The target was a C_GCAxxG_C_C family protein from Bacillota.

Target sequence: MNALCPDLGTRAYFYETEWIKMSIQEEAVRLHSDGCNCAQCVLCACSKYTGLEKEISLAIACGFGGGVRCGEICGAISGAVMAIGAAAKQNMNGGGMANVASLTKKTTGAFREKFASVRCLDLKRAGVPCDELIAFGAETAEKLIKEERGE

Starting antibody Fv, numbered sequentially along each chain: VH: QVQLQQSGAELAKPGASVNLSCKASGYTSTMEFIHWVKQRPGQGLEWIGYINMHNGGTSYNQQFKDKATLTADKSSSTAYMQLSRLTYEDSSVYYCAREASTDYNYHDALDVWGTGTTVTVSS VL: DVLMTQIPLSLPVSLGDQASISCRSSQNLDNPDTFITLEWYLQKPGQSPKLLIYKISNRFSGVPDRFSGSGSGTDFTLKISRVEAEDLGVYYCFQLADRLGTFGSGTKLEIK

Folding the sequences together gives this model.
């Protein structure tokens, strides 16, 4: 819980989770403006579901930017899938692999439905903004994690 | 087998506009780009630009940005190029070419080409 | 914008010779901040161009194994190990960086 302060510019920030509640999409996009790649943005934005330390999330997601550095699977998808996997392990007693595979297919399916491709190269060439992909990846991960948990 | 069918030869006067079409037939993929390429007689290939067949997004060579306008009709799998304010230097063969990805064999290259449309600008 | 310099402009050969065509880009294609594809096309007289090589070194379906592509950074090469009559025509390299494409100027492979 942050200390209570009046809002006096940049130092008056208090109760971020109580005064101004950023959506997971907004948090993911903010991380992009801070220099995180698409996969890092989505995975780190999902920290309340994954329980991963930010340093670990940044490290494991780093290589997935730029479509695994070769224009392949979109980094926002990779980040979402990593977040789902980490969150599902935390909630599952003895049975998680089948559910994660199903949730992964739902993730890639959602991207295909909305953007017509899952490939970073295709999406970049089609002119899809990175922040749109990041926001959708974070939103999709949160939705699927909540559904898995019955929330 | 995918084929690109281009519209027939065009004869136009200086200052006019022409519309060229490029229809994809056969198997289509989930993500397709149609590129347009100019070739003057005896000269090399000049890339004009592309259009994404799913969302209509375009990208142009800066030299052609005020010359060419790319549009698409995804219901008919047809891409169009309008050439405006024609000059004698626009007399050329214009090719369309496909770039597409599939789950199996995405080359990220211009793997299918039309046979070209000849545009002749004369008075 | 990426410029593609292609050399030589004309390459006279005898049938059976090895041929080597160079393409040099103004921008490093190994740059992790960009996704640049490098391709080779052949245009035979009176025909549309045809894809030979994609992603620097991969032969397109039906392209004979006497064609090989190589290179990295700014320098790329197409080699033909034994030139046949059907290989004659104009060769173009092509790259697509940041949604902008550029053809090389072309190399005419012709009989001495």
């Amino acid at each position: 819980m942050n200390a209570l302060c009046p809002d006096l510019g940049t130092r008056a920030y208090f109760y971020e989770t109580e005064w101004i509640k950023m959506s997971i999409q907004e948090e993911a996009v903010r991380l992009h403006s801070d220099g995180c790649n698409c996969a890092q943005c989505v995975l780190c934005a999902c920290s309340k579901y994954t329980g991963l330390e930010k340093e670990i999330s940044l490290a494991i997601a780093c290589g997935f930017g730029g479509g695994v550095r070769c224009g392949e699977i979109c980094g926002a998808i990779s980040g979402a899938v990593m977040a789902i996997g980490a969150a599902a392990k935390q909630n599952m007693n003895g049975g998680g692999m089948a559910n994660v595979a199903s949730l992964t297919k739902k993730t890639t399916g959602a991207f295909r439905e909305k953007f017509a491709s899952v490939r970073c190269l295709d999406l970049k060439r089609a002119g899809v903004p990175c922040d749109e992909l990041i926001a959708f990846g974070a939103e999709t991960a949160e939705k699927l994690i909540k559904e898995e948990r019955g929330e | 087998q995918v084929q690109l069918q281009q519209s027939g030869a065009e004869l136009a006067k200086p200052g006019a506009s022409v519309n060229l079409s490029c229809k994809a037939s056969g198997y289509t993929s989930t993500m397709e780009f149609i590129h347009w390429v100019k070739q003057r007689p005896g000269q090399g290939l000049e890339w004009i630009g592309y259009i994404n067949m799913h969302n209509g997004g375009t990208s142009y060579n800066q030299q052609f940005k005020d010359k060419a306008t790319l549009t698409a009709d995804k219901s008919s799998s047809t891409a169009y190029m309008q050439l405006s304010r024609l000059t004698y230097e626009d007399s050329s063969v214009y090719y369309c070419a496909r770039e597409a990805s599939t789950d199996y064999n995405y080359h990220d290259a211009l793997d299918v080409w039309g046979t070209g449309t000849t545009v002749t600008v004369s008075s | 914008d990426v410029l593609m310099t292609q050399i030589p402009l004309s390459l006279p050969v005898s049938l059976g010779d090895q041929a080597s065509i160079s393409c040099r880009s103004s921008q490093n294609l190994d740059n992790p901040d960009t996704f640049i594809t490098l391709e080779w096309y052949l245009q035979k007289p009176g025909q549309s161009p045809k894809l030979l090589i994609y992603k620097i070194s991969n032969r397109f379906s039906g392209v004979p194994d006497r064609f090989s592509g190589s290179g990295s950074g700014t320098d790329f090469t197409l080699k033909i190990s034994r030139v046949e009559a059907e290989d004659l025509g104009v060769y173009y390299c092509f790259q697509l960086a940041d949604r902008l494409g550029t053809f090389g100027s072309g190399t005419k492979l012709e009989i001495k």

All structures here were modeled, so every effect on binding is a prediction rather than a measurement.

Round 1 combined heavy-chain M31Q and Y106S. Met31 had packed against target Ala116, Ser117 and Asp122, while Tyr106 lay against target Arg119 and Glu72, hydrogen-bonding to the latter. The pair ranked lower than the starting design. Gln31 lost Ala116, and Ser106 only grazed Arg119, so reduced packing at either site could have been responsible.

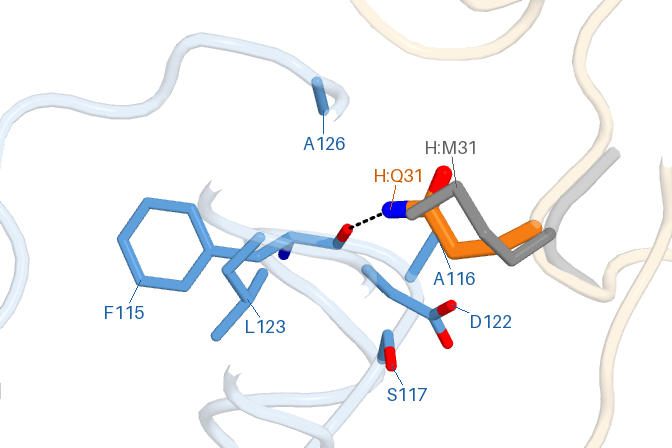
Heavy-chain M31Q near target Ala116, Ser117 and Asp122, with the old side chain gray, the new one orange and target residues blue. Here and below, any dashes link polar atoms that lie close in one sampled model; the discussion ignores those that don't recur across predictions.

Round 2 paired heavy-chain N52I with light-chain L96E. Asn52 had rested on target Ala126, and Leu96 on target Arg125. The result was a large predicted loss, with no reliable binding pose. A branched side chain may have crowded Ala126, or glutamate may have replaced a needed nonpolar surface.

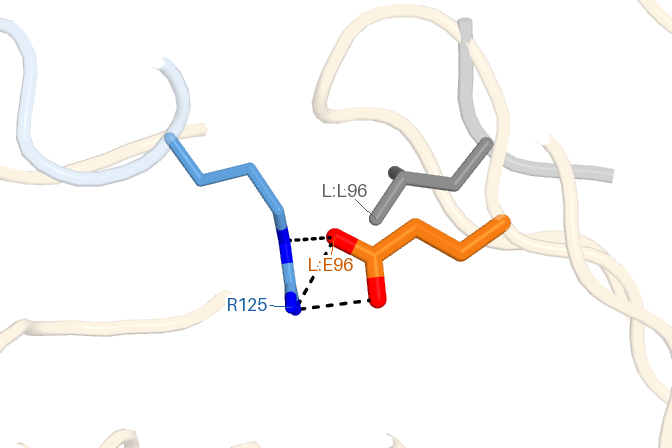
Light-chain L96E beside target Arg125.

Round 3 tested light-chain I36T, at a CDR-L1 position without steady target contact. The ranking was essentially unchanged. Thr36 also made no steady contact, and although neighboring Thr37 lost its hydrogen bond to target Arg125, no net cost was apparent. The starting design remained the running best.

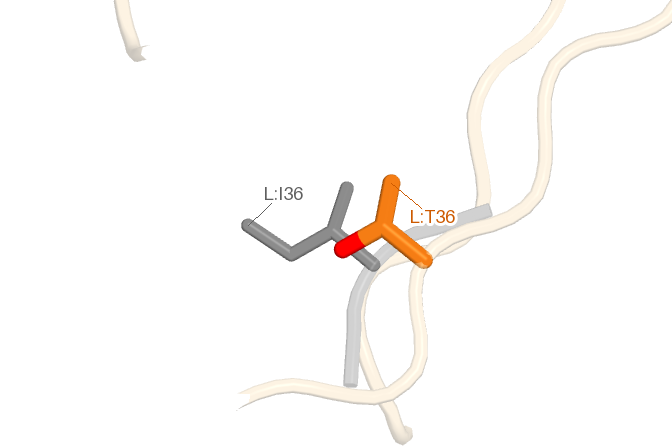
Light-chain I36T, with no target residue close enough to draw.

In round 4, light-chain D98T replaced a CDR-L3 aspartate that had formed a salt bridge with target Lys124. The mutation was predicted to stabilize the complex and entered the running best. Thr98 packed on Lys124 and hydrogen-bonded through its backbone to target Arg125. Light-chain Arg99 gained a hydrogen bond to the Lys124 backbone, while Thr37 lost its bond to Arg125. The closer fit of the loop probably outweighed the salt bridge, since exposed charge pairs compete with water and often contribute little.

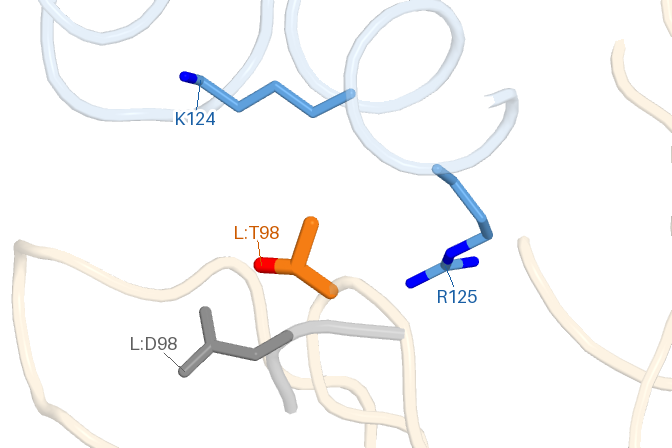
Light-chain D98T beside target Lys124 and Arg125.

Round 5 introduced heavy-chain A109G in CDR-H3, where alanine had no consistent contact with the target. The variant ranked far lower and could not be placed confidently on the target. Direct contacts did not explain this, but glycine's flexibility may have loosened the loop next to heavy-chain Asp108, a salt-bridge partner of target Arg119.

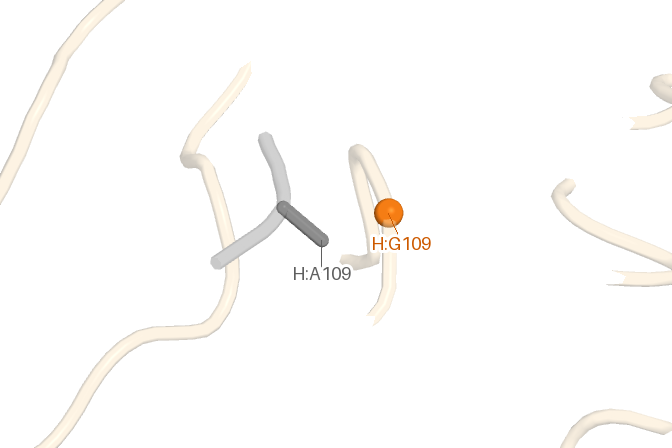
Heavy-chain A109G, with no target residue within drawing range.

Heavy-chain N52M and light-chain R99S came together in round 6. Asn52 had touched target Ala126, and Arg99 had hydrogen-bonded to the backbone of target Lys124 and Arg125. The pair was predicted to destabilize the complex severely, and no convincing pose emerged. Serine was probably too short to replace arginine, but the extra bulk of Met52 could also have interfered.

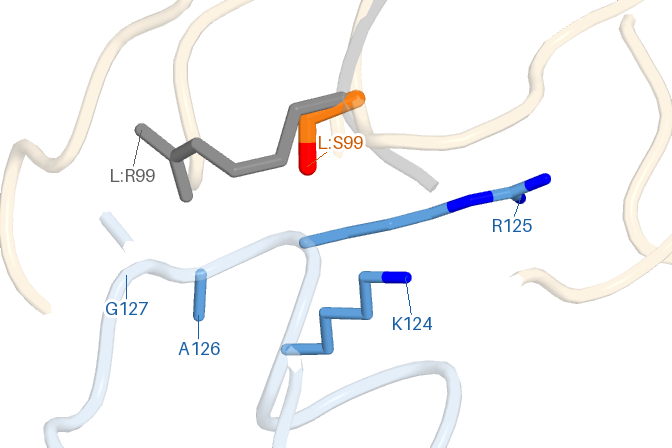
Light-chain R99S near target Lys124, Arg125, Ala126 and Gly127.

Round 7 made light-chain G101A, at a CDR-L3 glycine that did not engage the target. A predicted gain followed, and the mutation joined D98T in the running best. Ala101 itself made no steady contact, but light-chain Thr98 now packed on target Leu121, and heavy-chain Thr30 hydrogen-bonded to the backbone of target Ala116. The effect was presumably indirect, with alanine restricting the loop to a more useful shape.

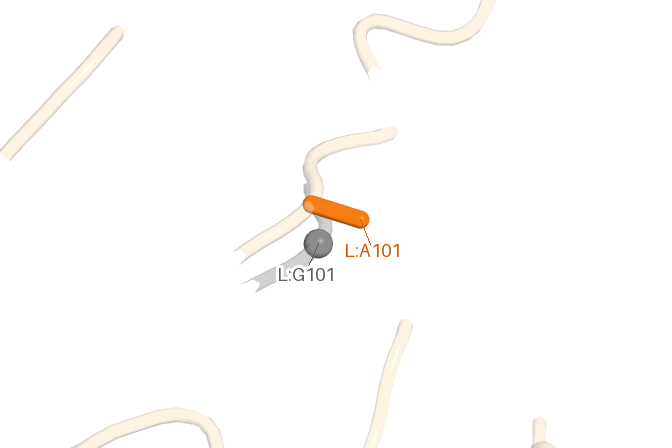
Light-chain G101A, with no target residue near enough to show.

Round 8 tried heavy-chain N55W in CDR-H2, where asparagine had hydrogen-bonded to the backbone of target Ala126. It ranked lower than the running best. Trp55 packed on target Phe115, Ala126 and Val128 and bonded to the Phe115 backbone. However, target Arg125 lost packing from heavy-chain Glu99 and hydrogen bonds with light-chain Ala97 and Arg99. The large ring apparently gained its own contacts by disturbing more valuable ones.

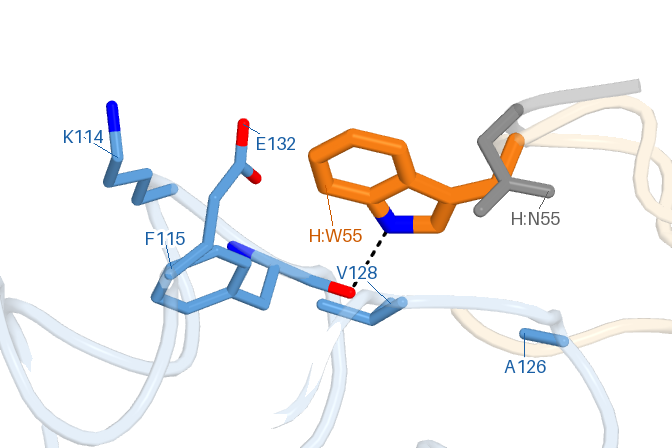
Heavy-chain N55W near target Phe115, Ala126 and Val128.

In round 9, heavy-chain H107D altered a CDR-H3 residue with no steady partner on the target. There was no appreciable predicted gain or loss, and the running best stood. Asp107 formed no lasting contact either, which suggested that a negative charge merely near target Arg119 was not enough to help.

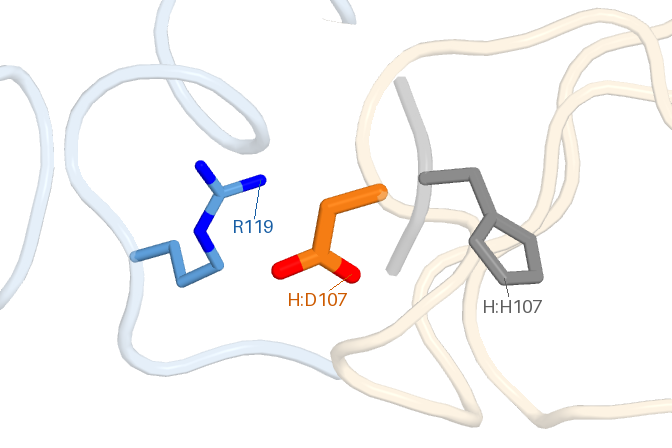
Heavy-chain H107D and target Arg119.

Round 10 restored the original aspartate with light-chain T98D. Threonine had been packing on target Leu121 and bonding through its backbone to target Arg125. The reversal brought a predicted loss. Asp98 packed on target Lys124 and recovered the salt bridge, but both threonine contacts disappeared. So did the bond from heavy-chain Thr30 to target Ala116, and the contacts of heavy-chain Glu99 (packing) and light-chain Ala97 (a hydrogen bond) with Arg125. As in round 4, overall fit seemed to matter more than this charge pair.

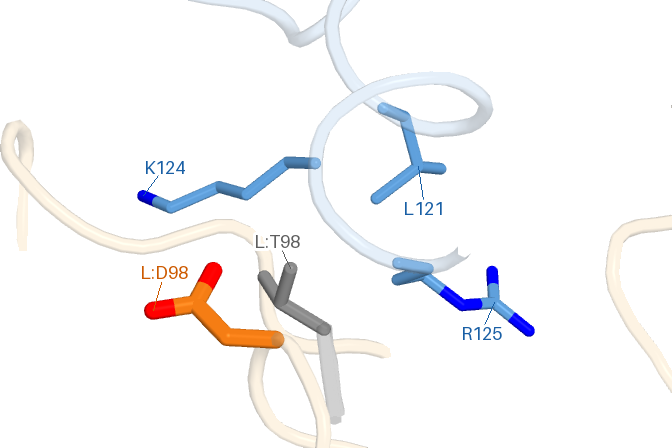
Light-chain T98D near target Leu121, Lys124 and Arg125.

Round 11 combined heavy-chain S101Y with light-chain N31D. Ser101 had hydrogen-bonded to target Asp122, whereas Asn31 had no regular target contact. This design ranked far lower and lacked a dependable pose. Tyrosine may have been too large for the serine's place, although a contribution from the new light-chain charge could not be excluded.

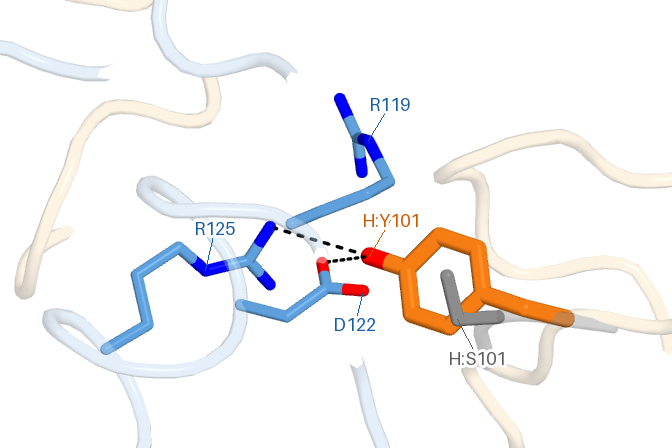
Heavy-chain S101Y near target Arg119, Asp122 and Arg125.

Round 12 reversed a charge with light-chain R99D, replacing the residue that bonded to the backbone of target Lys124 and Arg125. The predicted loss was large. Asp99 held no steady contact, and Arg125 also lost its packing with heavy-chain Glu99 and its bond with light-chain Ala97. New packing by heavy-chain Phe33 on target Asp122 and Asn55 on target Ala126 did not compensate. Although the target residues were basic, the position probably needed a long hydrogen-bond donor to reach their backbone carbonyls, which neither aspartate nor the earlier serine supplied.

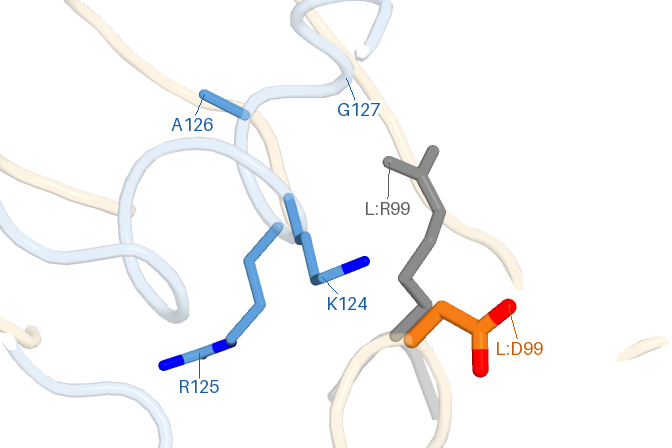
Light-chain R99D near target Lys124, Arg125, Ala126 and Gly127.

Round 13 tested light-chain L96S, at the leucine lying against target Arg125. This single mutation was predicted to destabilize the complex greatly, leaving no trustworthy pose. Arginine offers a hydrocarbon stem and a flat face as well as a charge, and leucine probably supported it in a way that polar residues could not. The glutamate in round 2 was consistent with that reading.

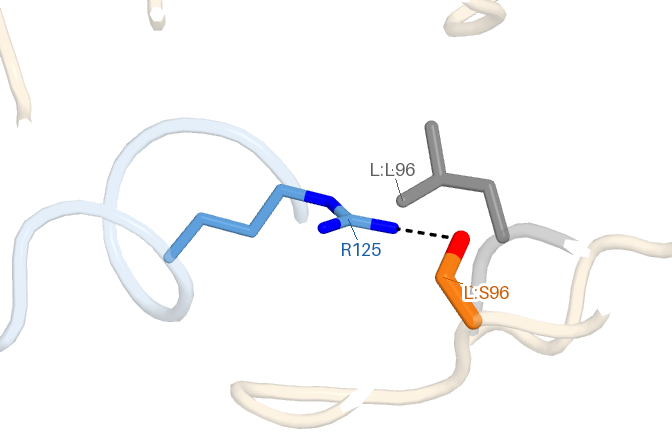
Light-chain L96S beside target Arg125.

Round 14 placed two aspartates in CDR-H3, heavy-chain S101D and Y106D. Ser101 had bonded to target Asp122, and Tyr106 by now packed only on target Arg119. The double mutant ranked lower. Asp101 formed a salt bridge with Arg119 but sat close to Asp122, while Asp106 approached target Glu72. Repulsion at either site, or the lost serine bond, may have outweighed the new attraction.

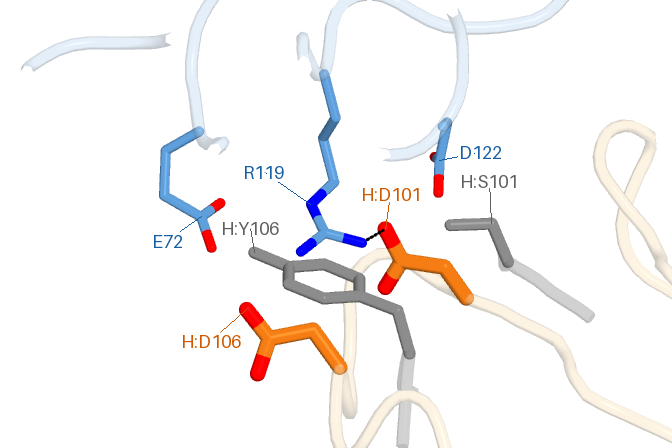
Heavy-chain S101D and Y106D among target Glu72, Arg119 and Asp122.

Round 15 paired heavy-chain N52A with light-chain I36T. Asn52 had packed on target Ala126, and Ile36 had no steady contact. Together they ranked higher, and both were carried into the running best. Ala52 kept the Ala126 contact, heavy-chain Phe33 gained packing on target Asp122, and Thr36 remained uninvolved. Because I36T alone had been neutral, a closer approach allowed by the small alanine was the likelier cause, though that earlier test used a different background.

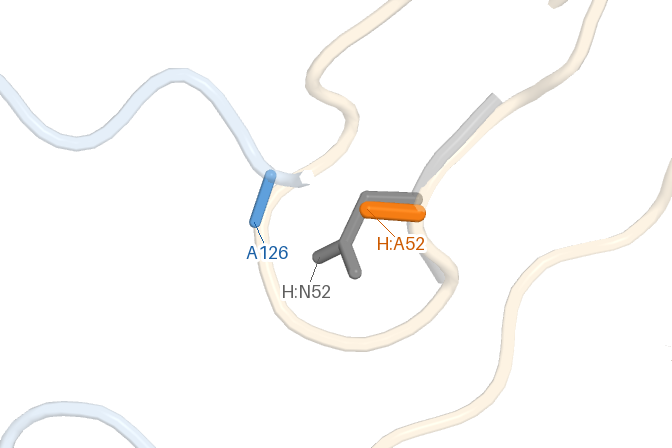
Heavy-chain N52A beside target Ala126.

Round 16 tested heavy-chain Y106S alone, removing the ring that packed on target Arg119. The variant ranked about level with the running best and was not kept. Ser106 hydrogen-bonded to Arg119, perhaps offsetting the lost packing, while heavy-chain Met31 lost touch with target Ala126. This cast suspicion on M31Q in round 1, although Tyr106 had then also contacted target Glu72.

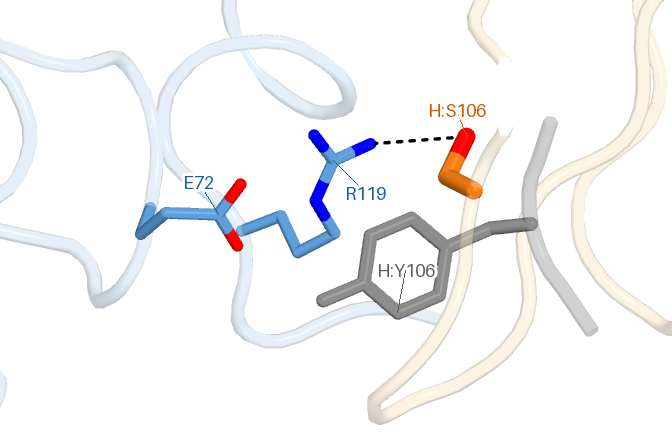
Heavy-chain Y106S near target Glu72 and Arg119.

The best design overall came from round 15 and carried heavy-chain N52A with light-chain I36T, D98T and G101A. It ranked far higher than the starting design, and its interface was predicted with confidence.

Final sequence: VH: QVQLQQSGAELAKPGASVNLSCKASGYTSTMEFIHWVKQRPGQGLEWIGYIAMHNGGTSYNQQFKDKATLTADKSSSTAYMQLSRLTYEDSSVYYCAREASTDYNYHDALDVWGTGTTVTVSS VL: DVLMTQIPLSLPVSLGDQASISCRSSQNLDNPDTFTTLEWYLQKPGQSPKLLIYKISNRFSGVPDRFSGSGSGTDFTLKISRVEAEDLGVYYCFQLATRLATFGSGTKLEIK

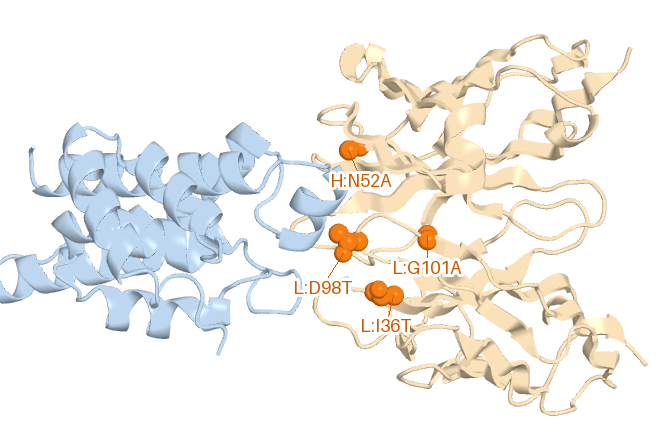
The final complex, with the target pale blue, the binder pale orange and side chains that differ from the start shown as orange spheres.

The predictions favored a binder built around the target's helical stretch from Leu121 to Ala126, especially Arg125. That arginine was held by a salt bridge from heavy-chain Glu99, packing from heavy-chain Phe33 and Tyr50 and light-chain Leu96, and hydrogen bonds with CDR-L3. The preferred light-chain residues were a nonpolar leucine at 96, threonine rather than aspartate at 98, and a long donor, arginine, at 99. Light-chain Phe35 covered target Leu121, Lys124 and an adjacent loop, though it was never varied.

On the heavy chain, the models favored compact residues at 52 and 55 beside target Ala126, a small neutral donor at 101 for target Asp122, and probably methionine at 31. Asp103 and Asp108 paired with target Arg112 and Arg119, and position 106 accepted tyrosine or serine. Alanine was preferable to glycine at heavy-chain 109 and light-chain 101, even without direct contact. The changes to avoid were added acids near target Glu72 and Asp122, bulk that disturbed the contacts around Arg125, and charge pairs gained at the expense of packing and backbone hydrogen bonds.